Design review of an antibody Fv against a Flavobacteriaceae arsenate reductase

Target, arsenate reductase from Flavobacteriaceae: MISKDSKQINLYYHPNYQLSKKCLAIAKANKAVILPIDISKTGISQTDWSEMANMLNLSVVDLIDLNHDIIISKFGKSPDIDEFDALKIIENHPEVVDKPIAIRGNQIVRASHANDILKLQSSDTGEIRIP

Starting Fv, with heavy (HC) and light (LC) chains each numbered sequentially: VH: EVQLVQSGAEVKKPGASVKVSCKASGYTFTNHKMYWVRQAPGQGLEWIGEIRTANGNTNFNEKFKSRATLTVDTSTSTAYLELSSLRSEDTAVYYCARGPFMAYWGQGTLVTVSS VL: DIQMTQSPSSLSASVGDRVTITCKASQNVESALAWFQQKPGKAPKGLIRSADDLQSGVPSRFSGSGSGTDFTLTISSLQPEDFATYYCQQSAYIPWTFGQGTKVEIK

Structure prediction before any mutation:
């Protein structure tokens, strides 16, 4: 169940990625109200993954690093997987989700840069000042 | 209910070109690659190439790269193979197949090349 | 190009028999291998993907095994509708390549 809390940032991340660690550090440095959700330890439902993809205007496949060794080993170097495959792969191998996803209320960002999570705070008036 | 419906049989002379169509239904066309494979009479299967339907990016078997063109029309959910400079050795049934792993196949299009 | 070699090229079997077909790749393809069934005059049909993953709607008497260079398709109890030609295909390296096929006939 994805939280719609308008003040809290839910950060879905895998600890293997440096970008994820950077996002956490930036949130802490800005004293954001953040709930870090380690997807390697927390079972995120297939429904919740689908909802996050829909909120991003992406497919579930788009959330996967298609160059990950697990993907290449089973599907080859130019993989073509469907949504059901993507959901099963994430369930069994959450490490294929390489970019963190931050949600605040109805706002969502898939971070390509660590500072991207601050866009959620920037769109809400008054809680945290962004330089 | 995935369906791939291909255009009809063609008879061509050496040196001509052929364009085979593959109309897809029952799924979101841009979510899957389209593959093209051929089978000469009494022989095995030969991979021609693939196209990523969302953006038109292609990969080819080097054997066909200079003569084959793969295109898509997303507004009609249709993929096309065009093969130029035809030879008698190009006589085959040409198939489109949808990923992943070529799970769904068109009915095939016989292309006969004879003088 | 990766050469895919199937054995045997043909076999005769009776309904109820256990049938084993092998496929060898000339290079390591890890688990990126599929099996197809083709009946005369028909398009191929996908059976197995990723070496051992049964496609939806395929009877459980079909199974696949192997990794690297050596792969096996097994039909545990042959049925009348299983008389066909079977192909393996690797998807690890472009171009995707197929084995030469194994024809399974009624004894």
């Amino acid at each position: 169940m994805i939280s719609k809390d308008s003040k809290q940032i839910n950060l879905y991340y895998h600890p293997n990625y440096q970008l994820s660690k950077k996002c956490l550090a930036i949130a802490k440095a800005n004293k954001a109200v953040i709930l870090p959700i380690d997807i390697s330890k927390t079972g995120i439902s297939q429904t919740d993954w689908s909802e996050m993809a829909n909120m991003l205007n992406l497919s579930v496949v788009d959330l996967i690093d298609l160059n990950h060794d697990i993907i290449i080993s089973k599907f080859g170097k130019s993989p073509d997987i469907d949504e059901f495959d993507a959901l099963k792969i994430i369930e069994n191998h959450p490490e294929v989700v390489d970019k963190p996803i931050a949600i605040r209320g109805n706002q969502i960002v898939r971070a390509s840069h660590a500072n991207d999570i601050l866009k959620l705070q920037s769109s809400d008036t008054g809680e945290i000042r962004i330089p | 209910e995935v369906q791939l419906v291909q255009s009809g049989a063609e008879v061509k002379k050496p040196g001509a070109s052929v364009k085979v169509s593959c109309k897809a239904s029952g799924y979101t066309f841009t979510n899957h690659k389209m593959y093209w494979v051929r089978q000469a009479p009494g022989q095995g299967l030969e991979w021609i190439g693939e196209i990523r339907t969302a953006n038109g990016n292609t990969n080819f078997n080097e054997k066909f790269k200079s003569r084959a063109t793969l295109t898509v029309d997303t507004s009609t959910s249709t993929a096309y193979l065009e093969l130029s400079s035809l030879r008698s050795e190009d006589t085959a049934v040409y198939y489109c197949a949808r990923g992943p792993f070529m799970a769904y196949w068109g009915q095939g299009t016989l292309v006969t090349v004879s003088s | 190009d990766i050469q895919m070699t199937q054995s045997p090229s043909s076999l005769s079997a009776s309904v109820g028999d256990r049938v084993t077909i092998t496929c060898k790749a000339s290079q390591n393809v890890e688990s990126a291998l599929a099996w197809f069934q083709q009946k005369p005059g028909k398009a191929p049909k996908g059976l197995i993907r990723s070496a051992d993953d049964l496609q939806s709607g395929v009877p459980s008497r079909f199974s696949g095994s192997g990794s690297g260079t050596d792969f096996t398709l097994t039909i545990s109890s042959l049925q009348p509708e299983d008389f066909a030609t079977y192909y393996c295909q690797q998807s690890a390296y472009i171009p995707w390549t197929f084995g030469q096929g194994t024809k399974v006939e009624i004894k």

All structures and binding effects described here are computed, and none has been measured.

Design 1. LC serine 31 to glutamate. Taken alone, this replacement is predicted to bind the target about as tightly as the current lead, which is the starting Fv. LC Ser31 makes a backbone-to-backbone hydrogen bond with target Ser73. Glutamate keeps that bond, lies against target Lys74 and forms a salt bridge with it. An exposed charge pair often gains little over the same groups surrounded by water, which may explain the tie. The lead is unchanged.

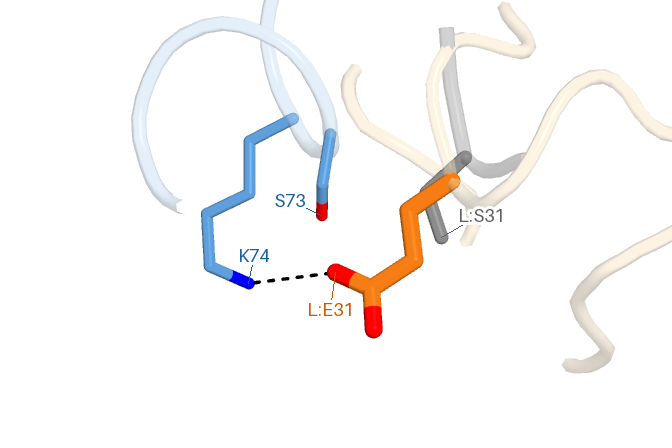
LC serine 31 to glutamate beside target Ser73 and Lys74, with the old side chain gray, the new one orange and target residues blue. Only one of the repeated predictions is pictured each time, with dashes for its possible hydrogen bonds; a bond that most other predictions lack is treated as absent in the text.

Design 2. HC glutamate 50 to glutamine. In the modelled complex, this is an affinity-reducing change. HC Glu50, in CDR-H2, hydrogen bonds to target Ser78, whereas the variant cannot be placed on the target with confidence. Glutamine is nearly the same size but uncharged, so a carboxylate may be the better partner for the serine hydroxyl. Glutamate stays.

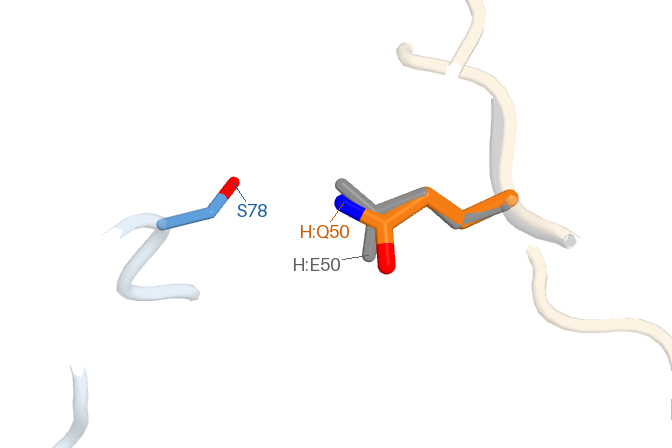
HC glutamate 50 to glutamine near target Ser78, overlaid on the lead's pose.

Design 3. LC glutamate 30 to proline. We expect binding to be weaker than the current lead's. LC Glu30 rests against target Ser73, and with proline there is no reliable bound structure. Proline restricts the backbone and could distort CDR-L1 right beside the main-chain hydrogen bond made by LC Ser31. The replacement is dropped.

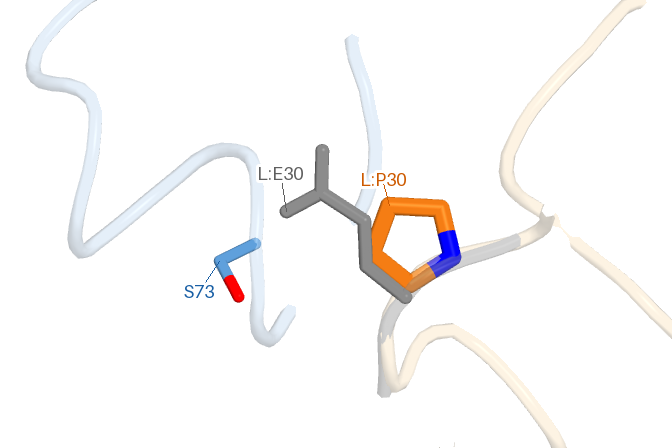
LC glutamate 30 to proline near target Ser73, overlaid on the lead's pose.

Design 4. HC proline 100 to glutamate and LC tyrosine 93 to tryptophan. This variant behaves in the prediction as a severely compromised binder. In the lead, HC Pro100 sits against target Asp80 and LC Tyr93 against target Lys77; the variant has no dependable pose. Glutamate would bring negative charge toward the target's Asp80, Asp82 and Asp85, making repulsion plausible, although the bulkier tryptophan could also contribute. Neither replacement is kept.

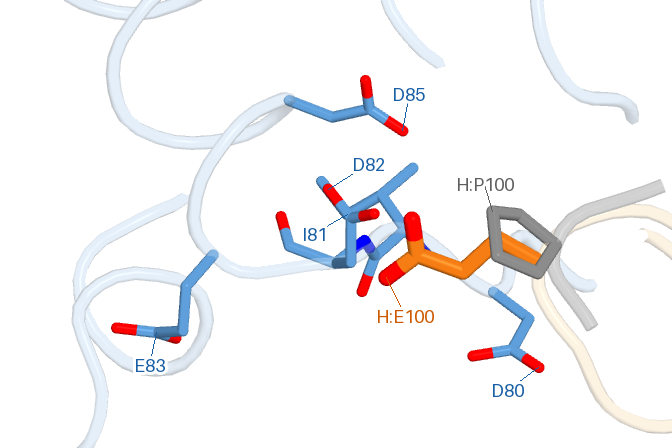
HC proline 100 to glutamate near target Asp80, Asp82, Glu83 and Asp85, overlaid on the lead's pose.

Design 5. HC tyrosine 35 to valine and LC serine 31 to aspartate. With these replacements, the Fv is predicted to bind much more loosely than the current lead. HC Tyr35 only grazes target Asp80, and LC Ser31 supplies the backbone bond to target Ser73. The variant's binding mode is uncertain. Since LC 31 tolerates an acid in design 1, suspicion falls on the lost tyrosine ring, but aspartate is shorter than glutamate and may not fit the same way. Both are discarded.

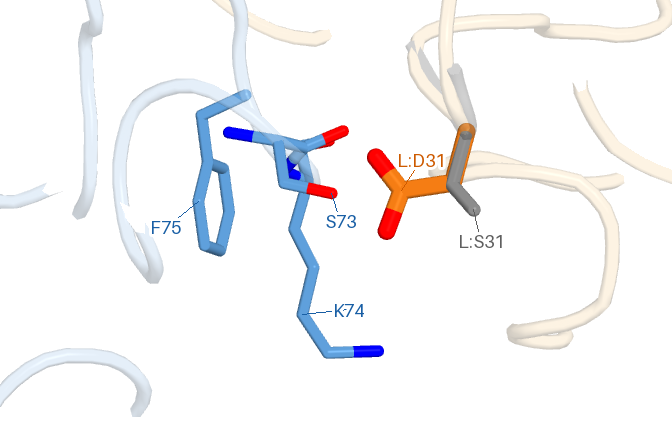
LC serine 31 to aspartate near target Ser73, Lys74 and Phe75, overlaid on the lead's pose.

Design 6. HC proline 100 to arginine. On its own, this replacement is expected to bind less tightly than the current lead. Proline contacts target Asp80, and a positive side chain might seem suited to that acidic stretch, yet no trustworthy pose emerges. With both charges now tried here without success, the compact shape or rigidity of proline may matter more to CDR-H3 than charge. Proline stays.

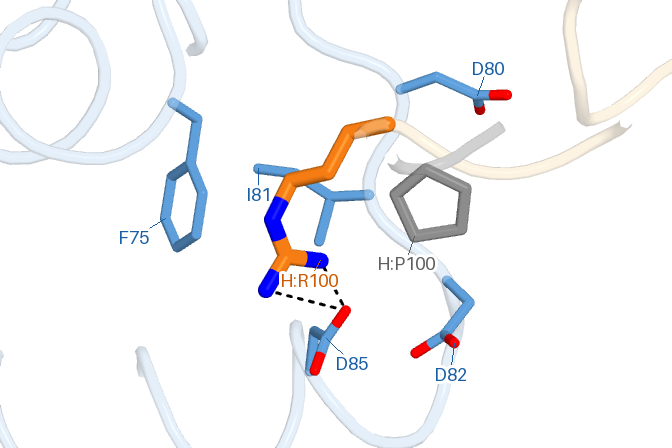
HC proline 100 to arginine with target Phe75, Asp80, Asp82 and Asp85.

Design 7. HC phenylalanine 101 to glycine and LC alanine 92 to tyrosine. For the modelled complex, the pair is a strongly affinity-enhancing change. LC Ala92, in CDR-L3, only brushes target Gly76 and Lys77. Tyrosine packs against both, reaches target Ile72 and gains a backbone-to-backbone hydrogen bond with Lys77. HC 101 gives up its contact with target Phe75 and, as glycine, just skims target Asp80. Phe75 is now met by LC Ala32 and LC Arg49, and that arginine also hydrogen bonds to the Asp80 backbone. Removing one ring and adding another may let the target loop settle closer to the light chain, though their shares cannot be separated. This design becomes the current lead.

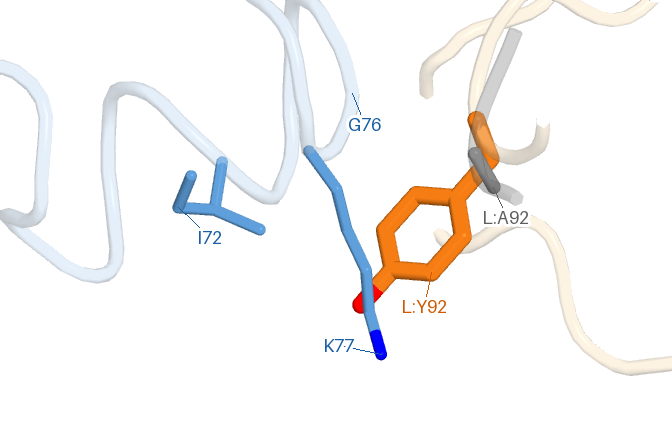
LC alanine 92 to tyrosine with target Ile72, Gly76 and Lys77.

Design 8. HC tyrosine 35 to alanine, LC serine 31 to glutamate and LC tyrosine 92 to glutamate. We expect binding to be far weaker than the current lead's. In that lead, HC Tyr35 packs against and hydrogen bonds to target Asp80, while LC Tyr92 covers target Ile72, Gly76 and Lys77. The variant has no credible placement. LC Glu31 preserves the bond to target Ser73 in design 1, so the loss of one or both tyrosines is the likelier cause. The lead stands.

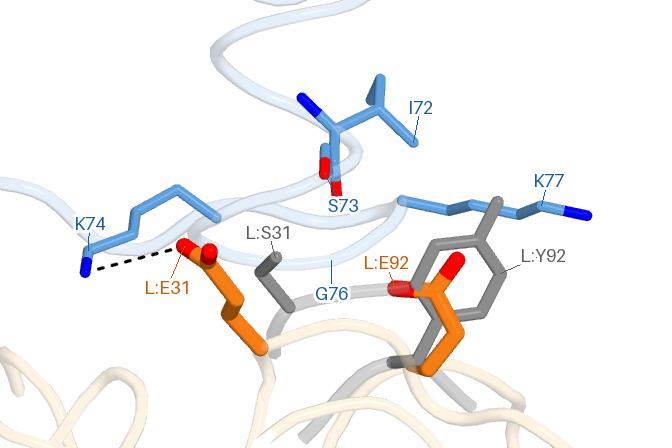
LC tyrosine 92 to glutamate and LC serine 31 to glutamate with target Ile72, Ser73, Lys74, Gly76 and Lys77.

Design 9. HC proline 100 to arginine and LC glutamate 30 to leucine. The variant is modelled as a poorer binder than the current lead. HC Pro100 lies against target Asp80 and Asp82. Arginine retains the Asp82 contact, hydrogen bonds to Asp80 through its own backbone and forms salt bridges with target Asp82 and Asp85. At LC 30, leucine touches target Ile72 and Ser73 but lacks the hydrogen bond that glutamate now makes to Ser73. That lost bond or the lost rigidity of proline may outweigh the new salt bridges, the latter agreeing with design 6. Neither replacement goes forward.

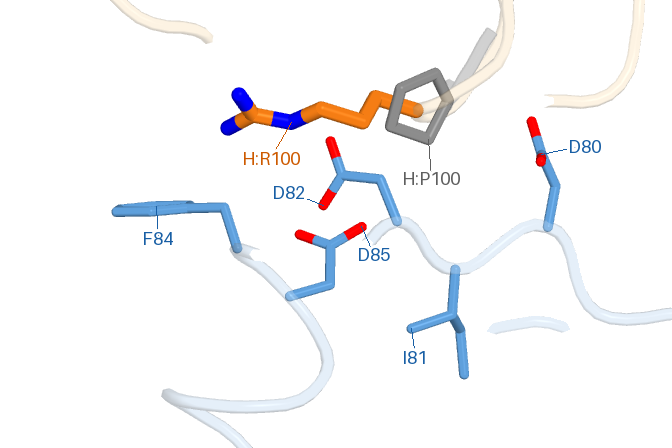
HC proline 100 to arginine with target Asp80, Asp82, Phe84 and Asp85.

Design 10. LC arginine 49 to tyrosine, LC serine 50 to tryptophan and LC serine 91 to phenylalanine. This combination is predicted to hold the target far more loosely. LC Arg49, a framework residue, packs against target Phe75, bonds to the target Asp80 backbone and pairs with target Asp85. LC Ser50 hydrogen bonds to the backbone of target Lys74, and LC Ser91 lightly touches target Phe75 and Gly76. No convincing complex is found for the variant. Three rings probably crowd this area while removing its polar contacts, and all three are rejected.

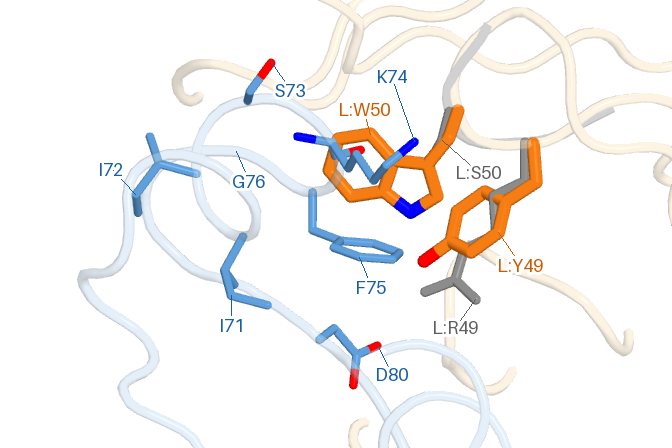
LC serine 50 to tryptophan and LC arginine 49 to tyrosine near target Lys74, Phe75 and Asp80, overlaid on the lead's pose.

Design 11. LC alanine 32 to tryptophan. Taken alone, this replacement is predicted to bind much less tightly than the current lead. The small LC Ala32 sits directly against target Phe75, and the tryptophan variant yields no reliable pose. The likely reason is steric, with too little room for an indole where a methyl group already meets the target. Alanine stays.

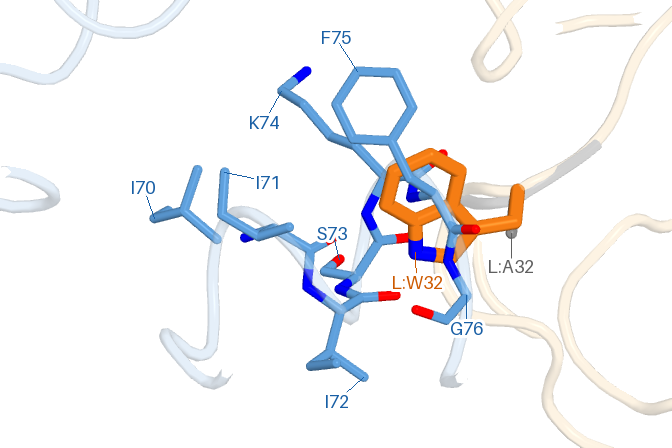
LC alanine 32 to tryptophan near target Ser73, Lys74, Phe75 and Gly76, overlaid on the lead's pose.

Design 12. HC threonine 53 to proline, LC serine 31 to glutamate and LC isoleucine 94 to threonine. In the computed complex, these together are affinity-enhancing. LC Glu31 again keeps the backbone bond to target Ser73 and adds packing and a salt bridge with target Lys74. LC 94 loses its faint contact with target Ser78, against which LC Trp96 now packs. HC 53 has no consistent target contact before or after, so any effect there is presumably indirect. Because LC Glu31 alone is neutral in design 1, on an earlier lead, the gain cannot simply be credited to its salt bridge. All three replacements enter the current lead.

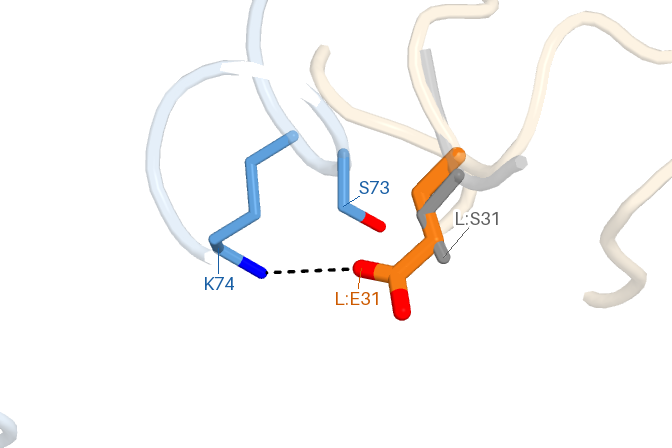
LC serine 31 to glutamate with target Ser73 and Lys74.

Design 13. HC lysine 33 to arginine. We expect binding to be stronger than the current lead's. HC Lys33, in CDR-H1, hydrogen bonds to target Ser78 in the starting Fv but by this stage only packs against target Asp80. Arginine keeps that packing, forms a salt bridge with Asp80, and hydrogen bonds to target Ser78 and to the backbones of target Ser78 and Pro79. The charge is unchanged, so the advantage probably comes from the guanidinium group, which can donate to several acceptors at once. This design becomes the current lead.

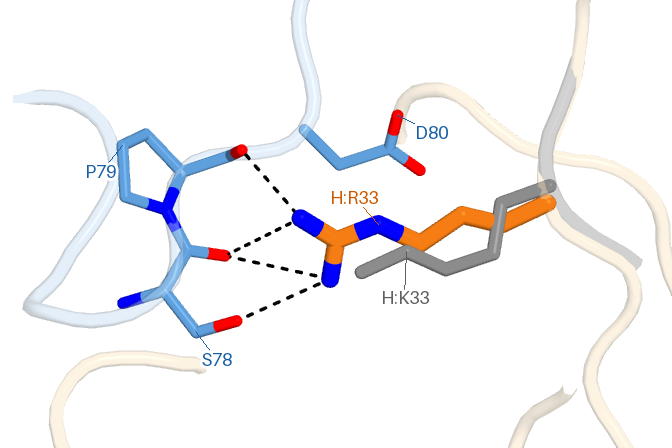
HC lysine 33 to arginine with target Ser78, Pro79 and Asp80.

Design 14. HC arginine 33 to isoleucine and LC alanine 32 to aspartate. The variant is computed to be a greatly weakened binder. Isoleucine cannot supply the polar bonds that HC Arg33 makes with target Ser78, Pro79 and Asp80. LC Ala32, which now also has a backbone-to-backbone bond with target Ser73, gives way to a charged group beside the nonpolar target Phe75. Either change could explain why the variant has no well-defined pose, and neither is kept.

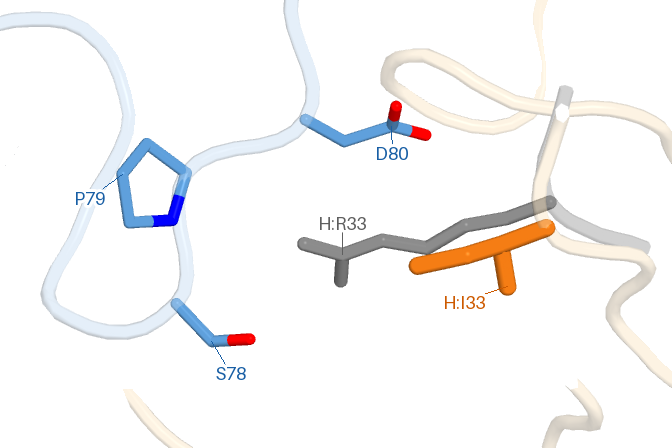
HC arginine 33 to isoleucine near target Ser78, Pro79 and Asp80, overlaid on the lead's pose.

Design 15. LC arginine 49 to isoleucine and LC tyrosine 93 to glutamate. With this pair, the Fv is predicted to bind more loosely than the current lead. Isoleucine makes no lasting target contact, giving up arginine's hold on target Phe75, Asp80 and Asp85. At LC 93, glutamate trades tyrosine's packing against target Lys77 for a salt bridge with it. The new charge pair apparently does not make up for what the two positions lose. The lead is unchanged.

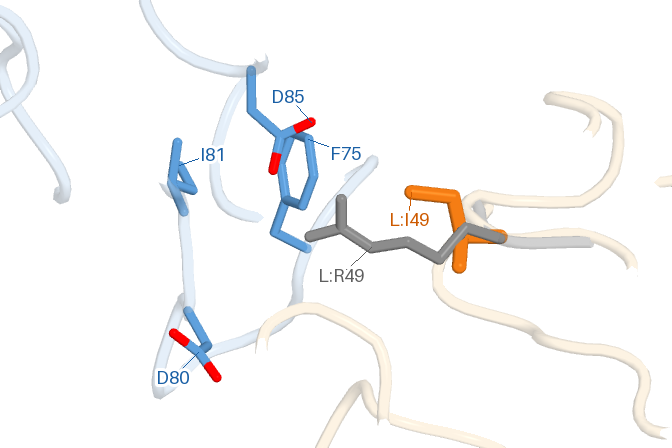
LC arginine 49 to isoleucine with target Phe75, Asp80 and Asp85.

Design 16. HC arginine 33 to methionine. By itself, this replacement is expected to bind less tightly than the current lead. Methionine still packs against target Asp80, as HC Tyr35 also does in this variant, but the salt bridge and the hydrogen bonds to target Ser78 and Pro79 disappear. Alongside the lysine and isoleucine variants, this suggests that the site rewards arginine's polar head more than side-chain length. Arginine stays.

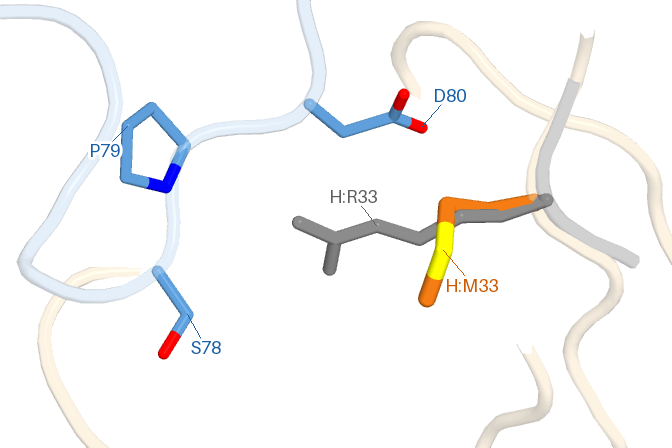
HC arginine 33 to methionine with target Ser78, Pro79 and Asp80.

Design 17. LC glutamate 30 to tyrosine, LC serine 91 to threonine and LC tyrosine 92 to serine. For the modelled complex, this set is affinity-reducing. LC Tyr30 still touches target Ser73 but loses the hydrogen bond, and LC 91 remains a marginal contact. LC Ser92 only grazes target Gly76 and Lys77, losing both the packing on target Ile72 and the backbone bond to Lys77. LC Asp53 also comes close to the like-charged target Asp85. The loss at LC 92 looks the most substantial, though it is not isolated. None is carried forward.

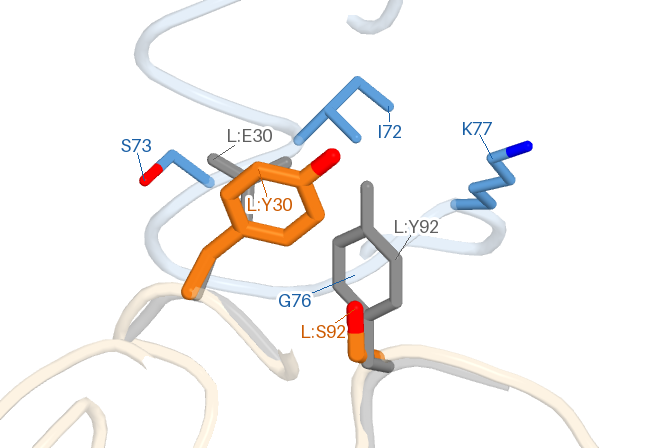
LC tyrosine 92 to serine and LC glutamate 30 to tyrosine with target Ile72, Ser73, Gly76 and Lys77.

The best design overall is design 13: VH: EVQLVQSGAEVKKPGASVKVSCKASGYTFTNHRMYWVRQAPGQGLEWIGEIRPANGNTNFNEKFKSRATLTVDTSTSTAYLELSSLRSEDTAVYYCARGPGMAYWGQGTLVTVSS VL: DIQMTQSPSSLSASVGDRVTITCKASQNVEEALAWFQQKPGKAPKGLIRSADDLQSGVPSRFSGSGSGTDFTLTISSLQPEDFATYYCQQSYYTPWTFGQGTKVEIK

It differs from the start at HC Arg33, Pro53 and Gly101 and at LC Glu31, Tyr92 and Thr94. It is predicted to bind far better than the starting Fv, and its modelled interface is a confident one.

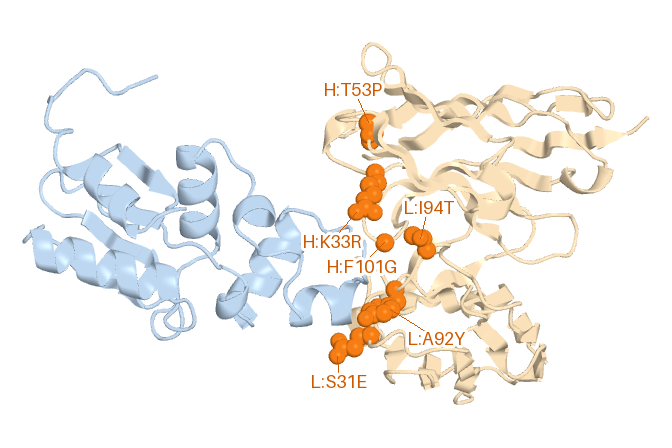
The whole final complex, with the target pale blue, the binder pale orange and side chains that differ from the start as orange spheres.

The predictions favor a binder that follows the target's loop from Gly76 to Asp82 and its flanking helices, bonding to the main chain as well as to side chains. On the acidic side, they favor arginine at HC 33 for target Ser78, Pro79 and Asp80, the best-isolated gain, and arginine at LC 49 for target Phe75, Asp80 and Asp85. HC Tyr35 and the compact HC Pro100 complete the contacts around Asp80. HC Glu50 is worth retaining on the evidence of design 2, although it is not among the final contacts.

Around target Ile72 to Lys77, the predictions favor tyrosine at LC 92, gained together with glycine at HC 101, and small residues at LC 32 and LC 50. LC Glu30 hydrogen bonds to target Ser73, LC Glu31 pairs with target Lys74, LC Tyr93 rests on target Lys77 and LC Trp96 on target Ser78. The predictions disfavor added bulk or charge beside target Phe75, proline at LC 30, charged residues at HC 100, nonpolar substitutes for the two arginines, and shrinking HC Tyr35 or LC Tyr92, although several of these are seen only in combination. An added salt bridge does not by itself ensure better predicted binding, particularly when it comes at the cost of existing packing or hydrogen bonds.